Recognition of a PucR family regulator by a designed nanobody

The target was a PucR family transcriptional regulator from Limosilactobacillus reuteri, or possibly a single domain of it.

Target sequence: MLKRKDGKELIDTICEFIKCNMSVNQTAHNLFVHRNTLNNRLLRIKKLFELDPKNTEDLFQLFIGYISFYYRQTL

The site comprised a helical surface bearing Ile11, Ile14, Leu48, Phe49, Tyr66 and Phe69, bordered by Arg44, Lys47, Glu50 and the target's N-terminal segment. The binder was a nanobody, numbered here sequentially rather than by an antibody convention.

Starting nanobody: QVQLVESGGGLVQPGGSLRLSCAASGSTSSIRIMGWYRQAPGEQRESVASMSRSGVADYADSVKGRFTISRDNAKNTVALQMNSLKPEDTAVYYCHAVSLRGFIVDEYWGQGTQVTVSS

This is the structural model for those sequences.
């Protein structure tokens, strides 16, 4: 389980962006936020992790990082 | 934990310049973003500028072209060069840092330094 500020939001954004095939419009729709809010979240992910979620390779690395973090929290 | 200490505030005439500096101490290896917020009396705190560890900067529209953020990762410092200052830039300026450990995000704030732009 994620603890502390904004961790769940980052993960939900990454996972939904993958599910929506990297579509900003569909992701924002599914997360019930404005397109601008989603773009700001993606920028925050880019700045925090130094991986660009709009780049396919980087998004894959972000997802792998999440899976590794998740298993450490649940095992 | 991280402690942030600002310096460089003061009183300046319109059109003048100031340079703010902020030093981080403590558990600084996890810091990913450093930047500056400001708050004028009766207003909400607003972002002014921020910079990632790799040097990607963002600025509020109202300060673009006048303010420059810089960062020294080895010293864990961030600076804000403020040029062409206007009375509307008058505010308390706060250093801000965001740390990341795995997917855990923590935010830290300095005590603030007053910037006053007045004749």
């Amino acid at each position: 389980m994620l603890k502390r500020k904004d961790g769940k939001e980052l993960i939900d954004t990454i996972c939904e962006f993958i599910k929506c095939n990297m579509s900003v419009n569909q992701t924002a729709h599914n997360l019930f936020v404005h397109r601008n809010t989603l773009n700001n979240r993606l920028l925050r992910i880019k700045k925090l992790f130094e991986l660009d979620p709009k780049n396919t390779e980087d998004l894959f690395q972000l997802f792998i990082g999440y899976i590794s973090f998740y298993y450490r929290q649940t095992l | 934990q991280v402690q942030l200490v600002e310096s460089g505030g003061g009183l300046v005439q319109p059109g003048g310049s100031l340079r703010l500096s902020c030093a981080a101490s403590g558990s600084t290896s996890s810091i990913r973003i450093m930047g500056w917020y400001r708050q004028a009396p009766g207003e909400q705190r607003e972002s002014v500028a921020s910079m990632s560890r790799s040097g990607v900067a963002d600025y509020a529209d109202s300060v673009k072209g006048r303010f420059t953020i810089s960062r020294d990762n080895a010293k864990n410092t961030v600076a804000l060069q403020m040029n062409s200052l206007k009375p509307e830039d008058t505010a308390v300026y706060y250093c801000h840092a965001v740390s990341l450990r795995g997917f855990i995000v923590d935010e830290y704030w300095g005590q603030g330094t007053q910037v006053t732009v007045s004749s």

All structures and binding effects described here were inferred by computation, and none was observed in an experiment.

In the starting model, the binder's CDR1 lay against target Lys47 and Leu48, while CDR2 made polar contacts with Lys47 and Glu50. CDR3 covered the hydrophobic surface, where binder Phe103 met target Ile11, Ile14, Phe49, Gly65, Tyr66 and Phe69. Each step made one replacement in the template, meaning the best design up to that point, and was judged against it.

Step 1. The p.Gly102Ala variant was predicted to be a worse binder than the template. Gly102, in CDR3, had only grazed target Phe49 and Phe69, and the alanine variant could not be placed on the target with confidence. Glycine allows backbone conformations that other residues resist, so the loop may have needed that freedom next to Phe103. The template was retained.

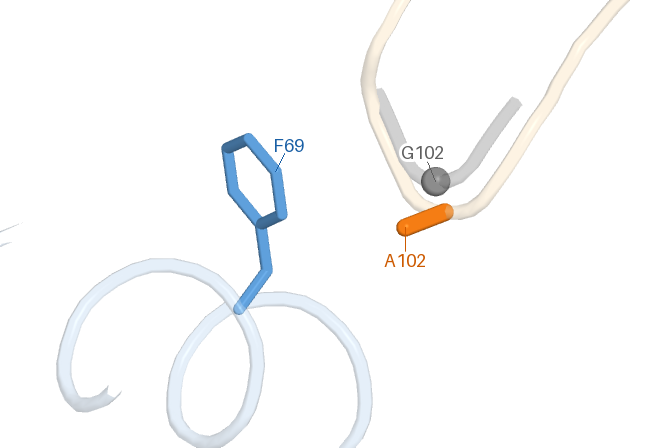
The p.Gly102Ala replacement near target Phe69, with the old side chain in gray, the new one in orange and target residues in blue. Dashes in these pictures mark polar contacts in a single prediction; the discussion ignores those that don't recur across predictions.

Step 2. The binder received p.Leu100Met, and the predicted outcome was a decline in binding. Leu100, in CDR3, had rested against target Leu48 and Phe49, whereas the methionine variant gave no reliable model of the complex. Methionine is also hydrophobic, but its longer, more flexible chain probably fitted this surface less well. Leucine stayed.

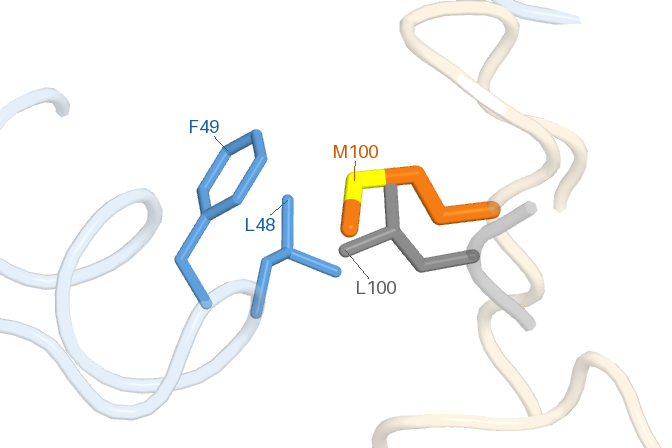
The p.Leu100Met replacement with target Leu48 and Phe49.

Step 3. Set against the template, p.Ser54Met was expected to bind about equally well. Ser54, in CDR2, had hydrogen-bonded to target Glu50, and methionine merely lay against that residue. Binder Arg53 gained a salt bridge to Glu50, while Phe103 lost contact with target Ile14. The new ion pair may have offset these losses. The replacement was not adopted.

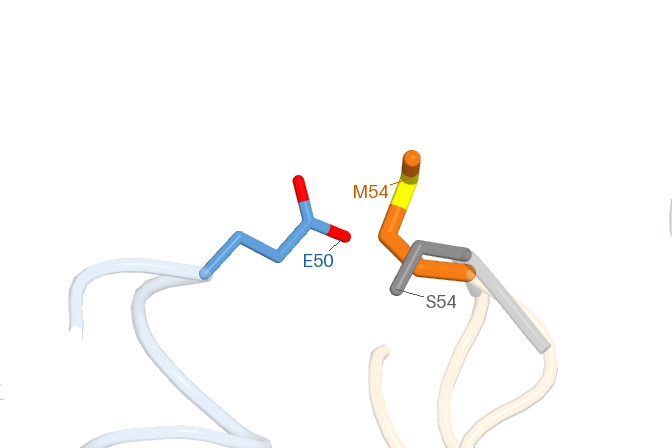
The p.Ser54Met replacement with target Glu50.

Step 4. With p.Leu100Ile in place, predicted binding fell sharply. Where leucine had met target Leu48 and Phe49, its isomer left the binding mode uncertain. Isoleucine branches closer to the backbone, which alters both its reach and its conformational preferences. Together with the methionine result, this suggested that the position required leucine's shape as well as its hydrophobicity. The template stood.

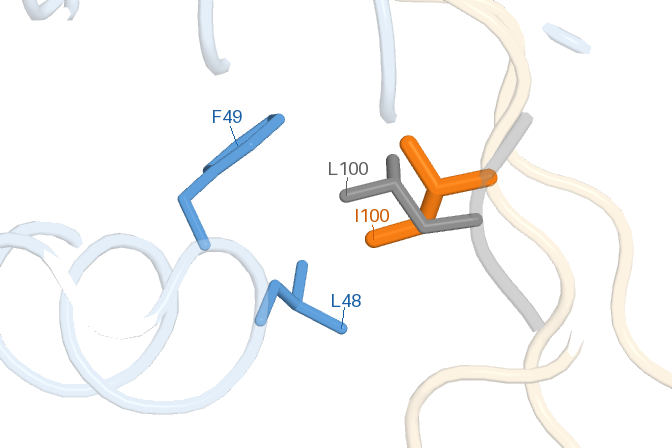
The p.Leu100Ile replacement with target Leu48 and Phe49.

Step 5. The p.Asp58Asn variant was modelled as a far worse binder than the template. Asp58, in CDR2, had formed a salt bridge with target Lys47, and no dependable complex emerged with asparagine. The amide has nearly the same shape as the carboxylate but no charge, so weaker attraction to this basic part of the target was a plausible cause. Aspartate was kept.

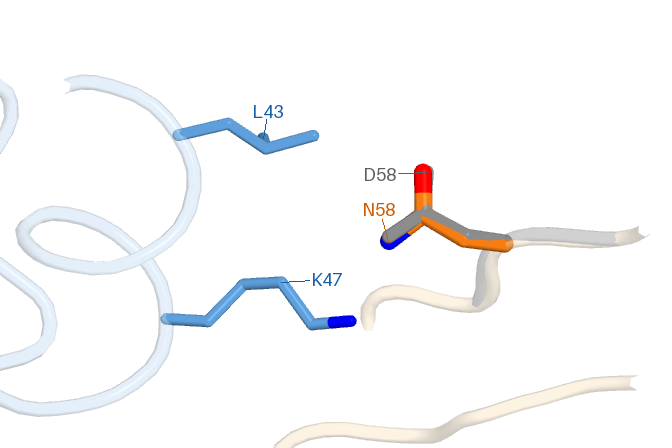
The p.Asp58Asn variant laid onto the earlier design's pose, with target Leu43 and Lys47.

Step 6. Introducing p.Glu107Trp brought a large decline in computed binding. Glu107, in CDR3, had paired with target Arg44, although it also lay near the like-charged Asp6. The tryptophan variant had no well-defined position on the target. The replacement both removed a charge and put a bulky ring into polar surroundings, and this step could not separate the two effects. It was discarded.

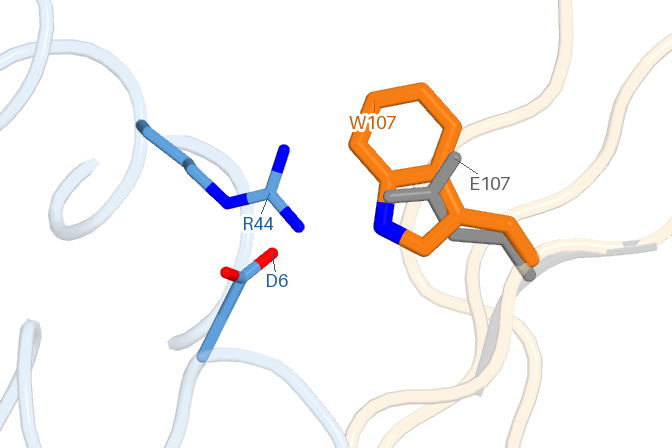
The p.Glu107Trp variant laid onto the earlier design's pose, with target Asp6 and Arg44.

Step 7. Compared with the template, p.Val56Ile was predicted to bind more tightly. Val56, in CDR2, had made no consistent contact, but isoleucine reached target Lys46 and Lys47, probably using its extra carbon to meet their aliphatic portions. Binder Ser52 also gained a hydrogen bond to target Glu50. Phe103 lost contact with Ile14, and the bridge from Asp58 to Lys47 disappeared, so that particular ion pair was unlikely to be the whole explanation of step 5. This variant became the template.

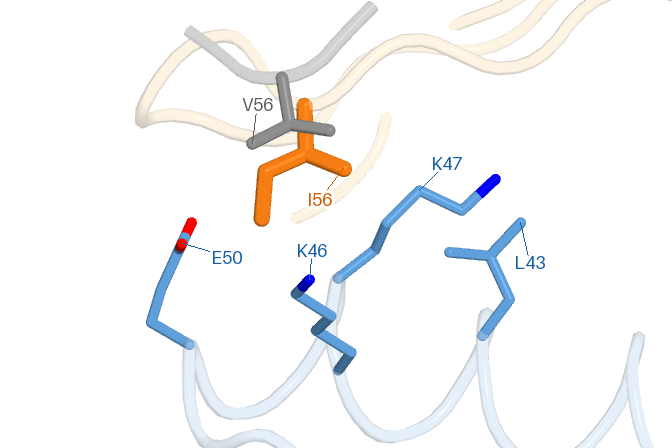
The p.Val56Ile replacement with target Leu43, Lys46, Lys47 and Glu50.

Step 8. With p.Ile33Ser, modelled binding dropped steeply. Ile33, in CDR1, had covered target Lys47 and Leu48, and the serine variant could not be reliably positioned. A small polar side chain presumably left this nonpolar patch poorly covered. Isoleucine remained.

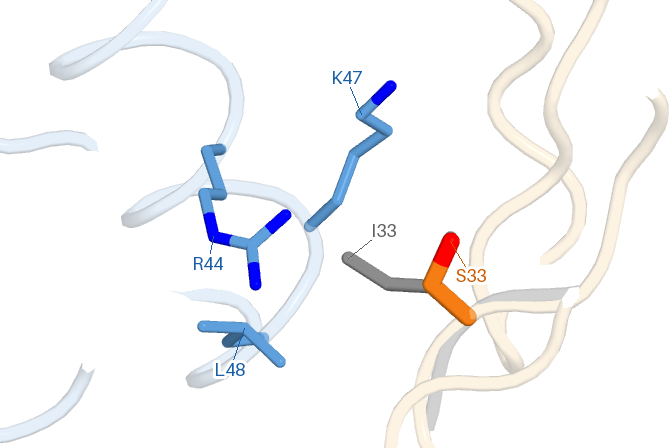
The p.Ile33Ser variant laid onto the earlier design's pose, with target Arg44, Lys47 and Leu48.

Step 9. The p.Val98Ile variant was predicted to be a poorer binder than the template. At this CDR3 position, valine and isoleucine both touched target Leu48. The extra carbon found no new partner, and the contacts did not explain the decline. Valine was retained.

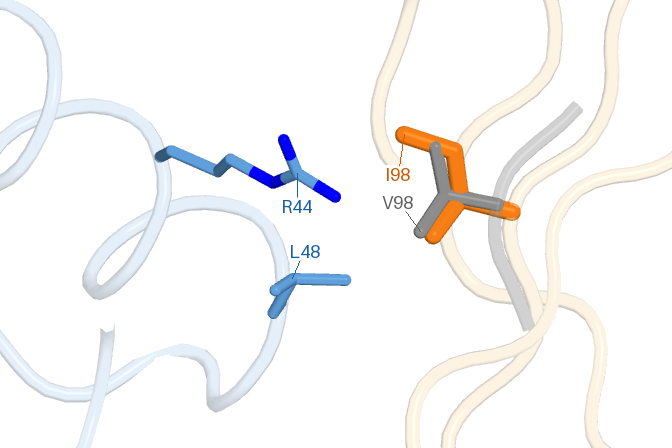
The p.Val98Ile replacement with target Arg44 and Leu48.

Step 10. The replacement p.Val105Thr yielded an improvement in predicted binding. Val105, in CDR3, had only brushed target Arg4, Leu10, Arg44 and Leu48. Threonine settled against Leu48, and binder Phe103 regained its contact with target Ile14. Threonine keeps valine's branched shape but exchanges a methyl for a hydroxyl, which may have suited the boundary between nonpolar and charged surface. The variant, which also carried Ile56, became the template.

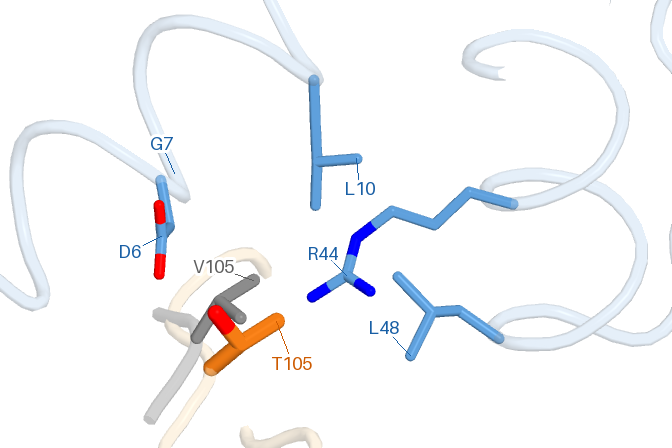
The p.Val105Thr replacement with target Asp6, Gly7, Leu10, Arg44 and Leu48.

Step 11. The p.Glu107Asp variant and the template were expected to bind about the same. The shorter aspartate lost the salt bridge to target Arg44 and had no steady partner, while binder Thr105 gained a hydrogen bond to target Asp6. The bridge therefore appeared dispensable in this template. In hindsight, the tryptophan of step 6 had more likely suffered from its bulk or from the loss of negative charge in general. Glutamate stayed.

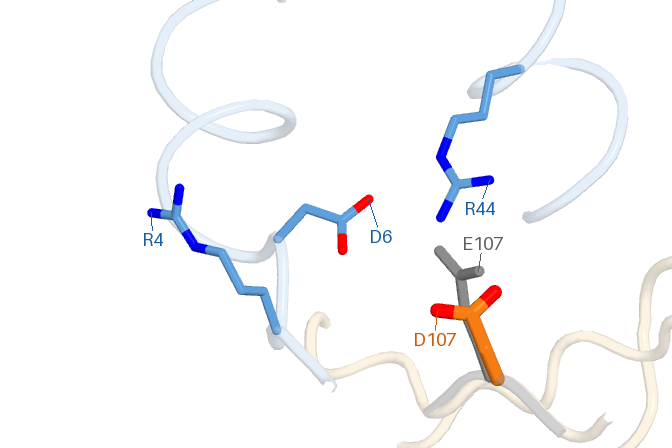
The p.Glu107Asp replacement with target Arg4, Asp6 and Arg44.

Step 12. With p.Val98Ile introduced again, now alongside Thr105, predicted binding stayed about level. Both side chains again touched target Leu48, and binder Glu107 gained a salt bridge to target Lys5. The contrast with step 9 suggested that tolerance of the larger residue depended on the rest of the loop. It had offered no advantage in either setting and was not adopted.

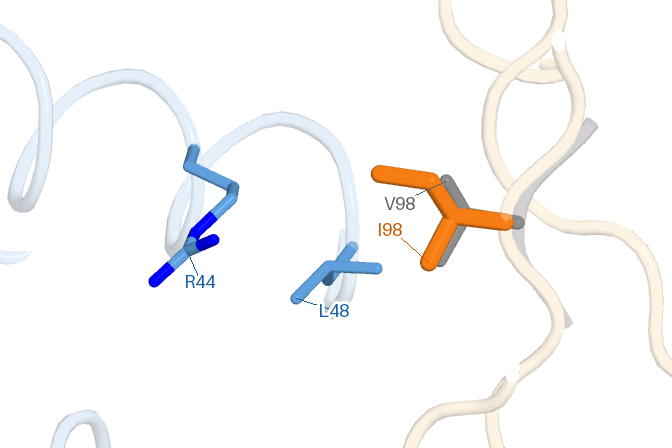
The p.Val98Ile replacement in the Thr105 template, with target Arg44 and Leu48.

Step 13. The p.Arg101Asp variant was computed to be a better binder than the template. Arg101, in CDR3, had lacked a stable contact, and aspartate came only marginally within reach of target Phe69, so direct contacts did not account for the gain. The site was rich in lysine and arginine, and reversing the charge may have improved electrostatic attraction at a distance. Asp101 joined Ile56 and Thr105 in the new template.

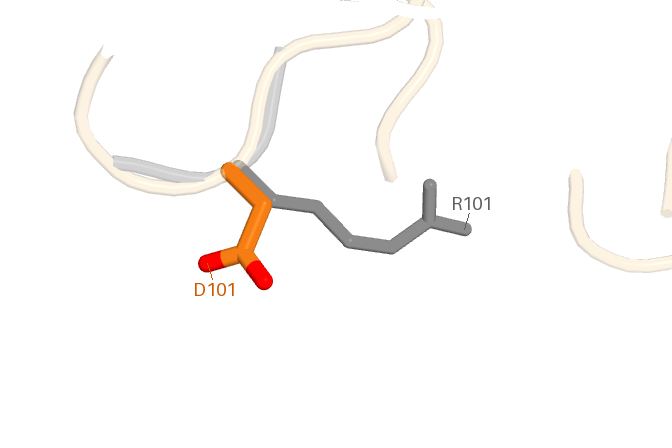
The p.Arg101Asp replacement, with no target residue close enough to be drawn.

Step 14. Introducing p.Ala57Thr left predicted binding essentially unchanged. Neither alanine nor threonine at this CDR2 position engaged the target consistently, so the added methyl and hydroxyl apparently had little to act on. The template was kept.

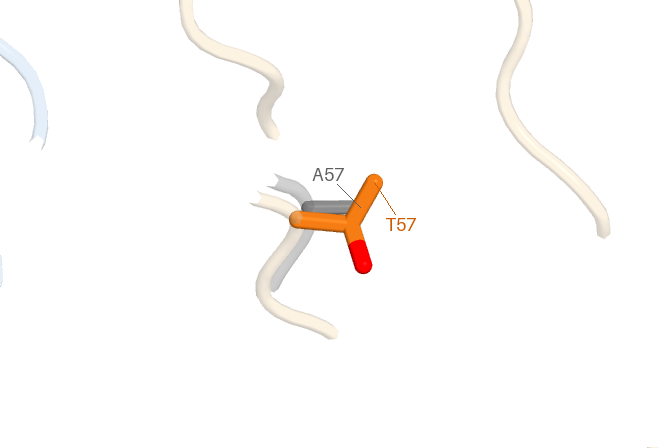
The p.Ala57Thr replacement, with no target residue close enough to be drawn.

Step 15. Relative to the template, p.Arg53Met was modelled to bind about as tightly. Arg53, in CDR2, had hydrogen-bonded to target Glu50 through its backbone, and methionine did the same. A main-chain contact can survive a change of side chain, which probably explained the tolerance. Arginine remained.

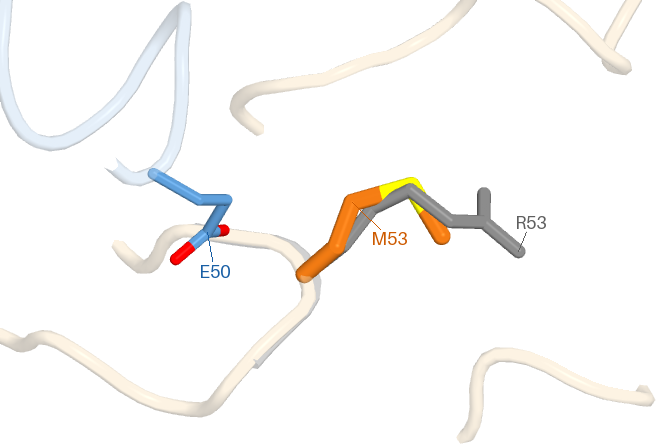
The p.Arg53Met replacement with target Glu50.

Step 16. With p.Thr105Phe in place, predicted binding fell markedly. In this template, Thr105 had touched target Leu48 and formed a main-chain hydrogen bond with target Lys5. Phenylalanine lost both and simply leaned on Lys5. The main-chain bond between binder Glu107 and target Lys3 also disappeared, as did the contacts of Phe103 with Ile14 and Ile104 with Asp6. The ring was probably too large for the position and disturbed the pairing of CDR3 with the target's N-terminal strand. Threonine was retained.

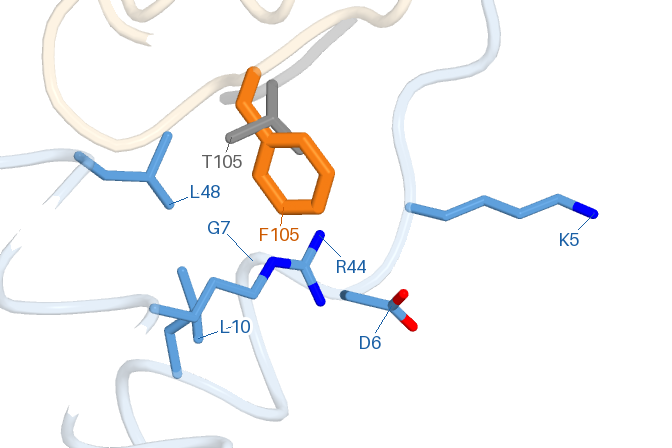
The p.Thr105Phe replacement with target Lys5, Asp6, Gly7, Leu10, Arg44 and Leu48.

The best design overall was that of step 13, p.Val56Ile/p.Arg101Asp/p.Val105Thr. It was predicted to bind far better than the starting nanobody, and its interface was modelled with confidence.

Final nanobody: QVQLVESGGGLVQPGGSLRLSCAASGSTSSIRIMGWYRQAPGEQRESVASMSRSGIADYADSVKGRFTISRDNAKNTVALQMNSLKPEDTAVYYCHAVSLDGFITDEYWGQGTQVTVSS

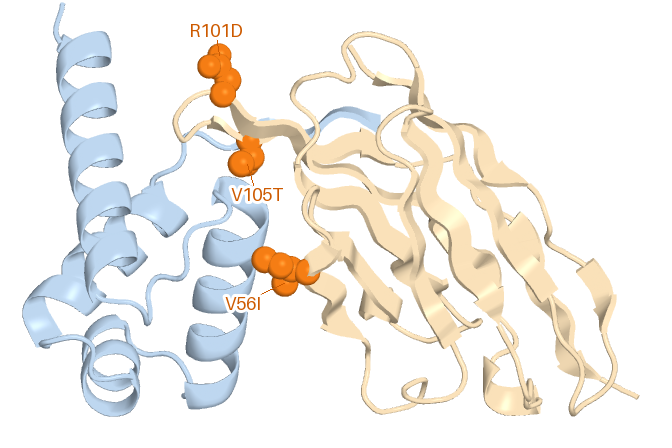
The whole final complex, with the target in pale blue, the binder in pale orange and the side chains that differ from the start as orange spheres.

The predictions favored a binder that covered the target's hydrophobic surface with closely fitting side chains. Target Leu48 was surrounded by binder Arg32, Ile33, Val98, Leu100 and Thr105, with leucine preferred at 100 and valine sufficient at 98. Phe103, which was never varied, made the broadest contact and was best preceded by glycine rather than alanine. CDR3 also ran along the target's N-terminal segment, with the main chains of binder residues 103, 105 and 107 bonded to target Gly7, Lys5 and Lys3, respectively. Position 105 favored a small branched residue with a hydroxyl.

Around this core, the models favored isoleucine at binder position 56, against target Lys46 and Lys47, and acidic residues at 58, 101 and 107, although the individual salt bridges of 58 and 107 could be lost. Binder residues 52 to 54 supplied hydrogen bonds to target Glu50, and positions 53, 54 and 57 each tolerated the replacement tried. The changes most disfavored by the predictions were large aromatic rings at 105 or 107, a small polar residue at 33, isoleucine at 100 and a neutral amide at 58.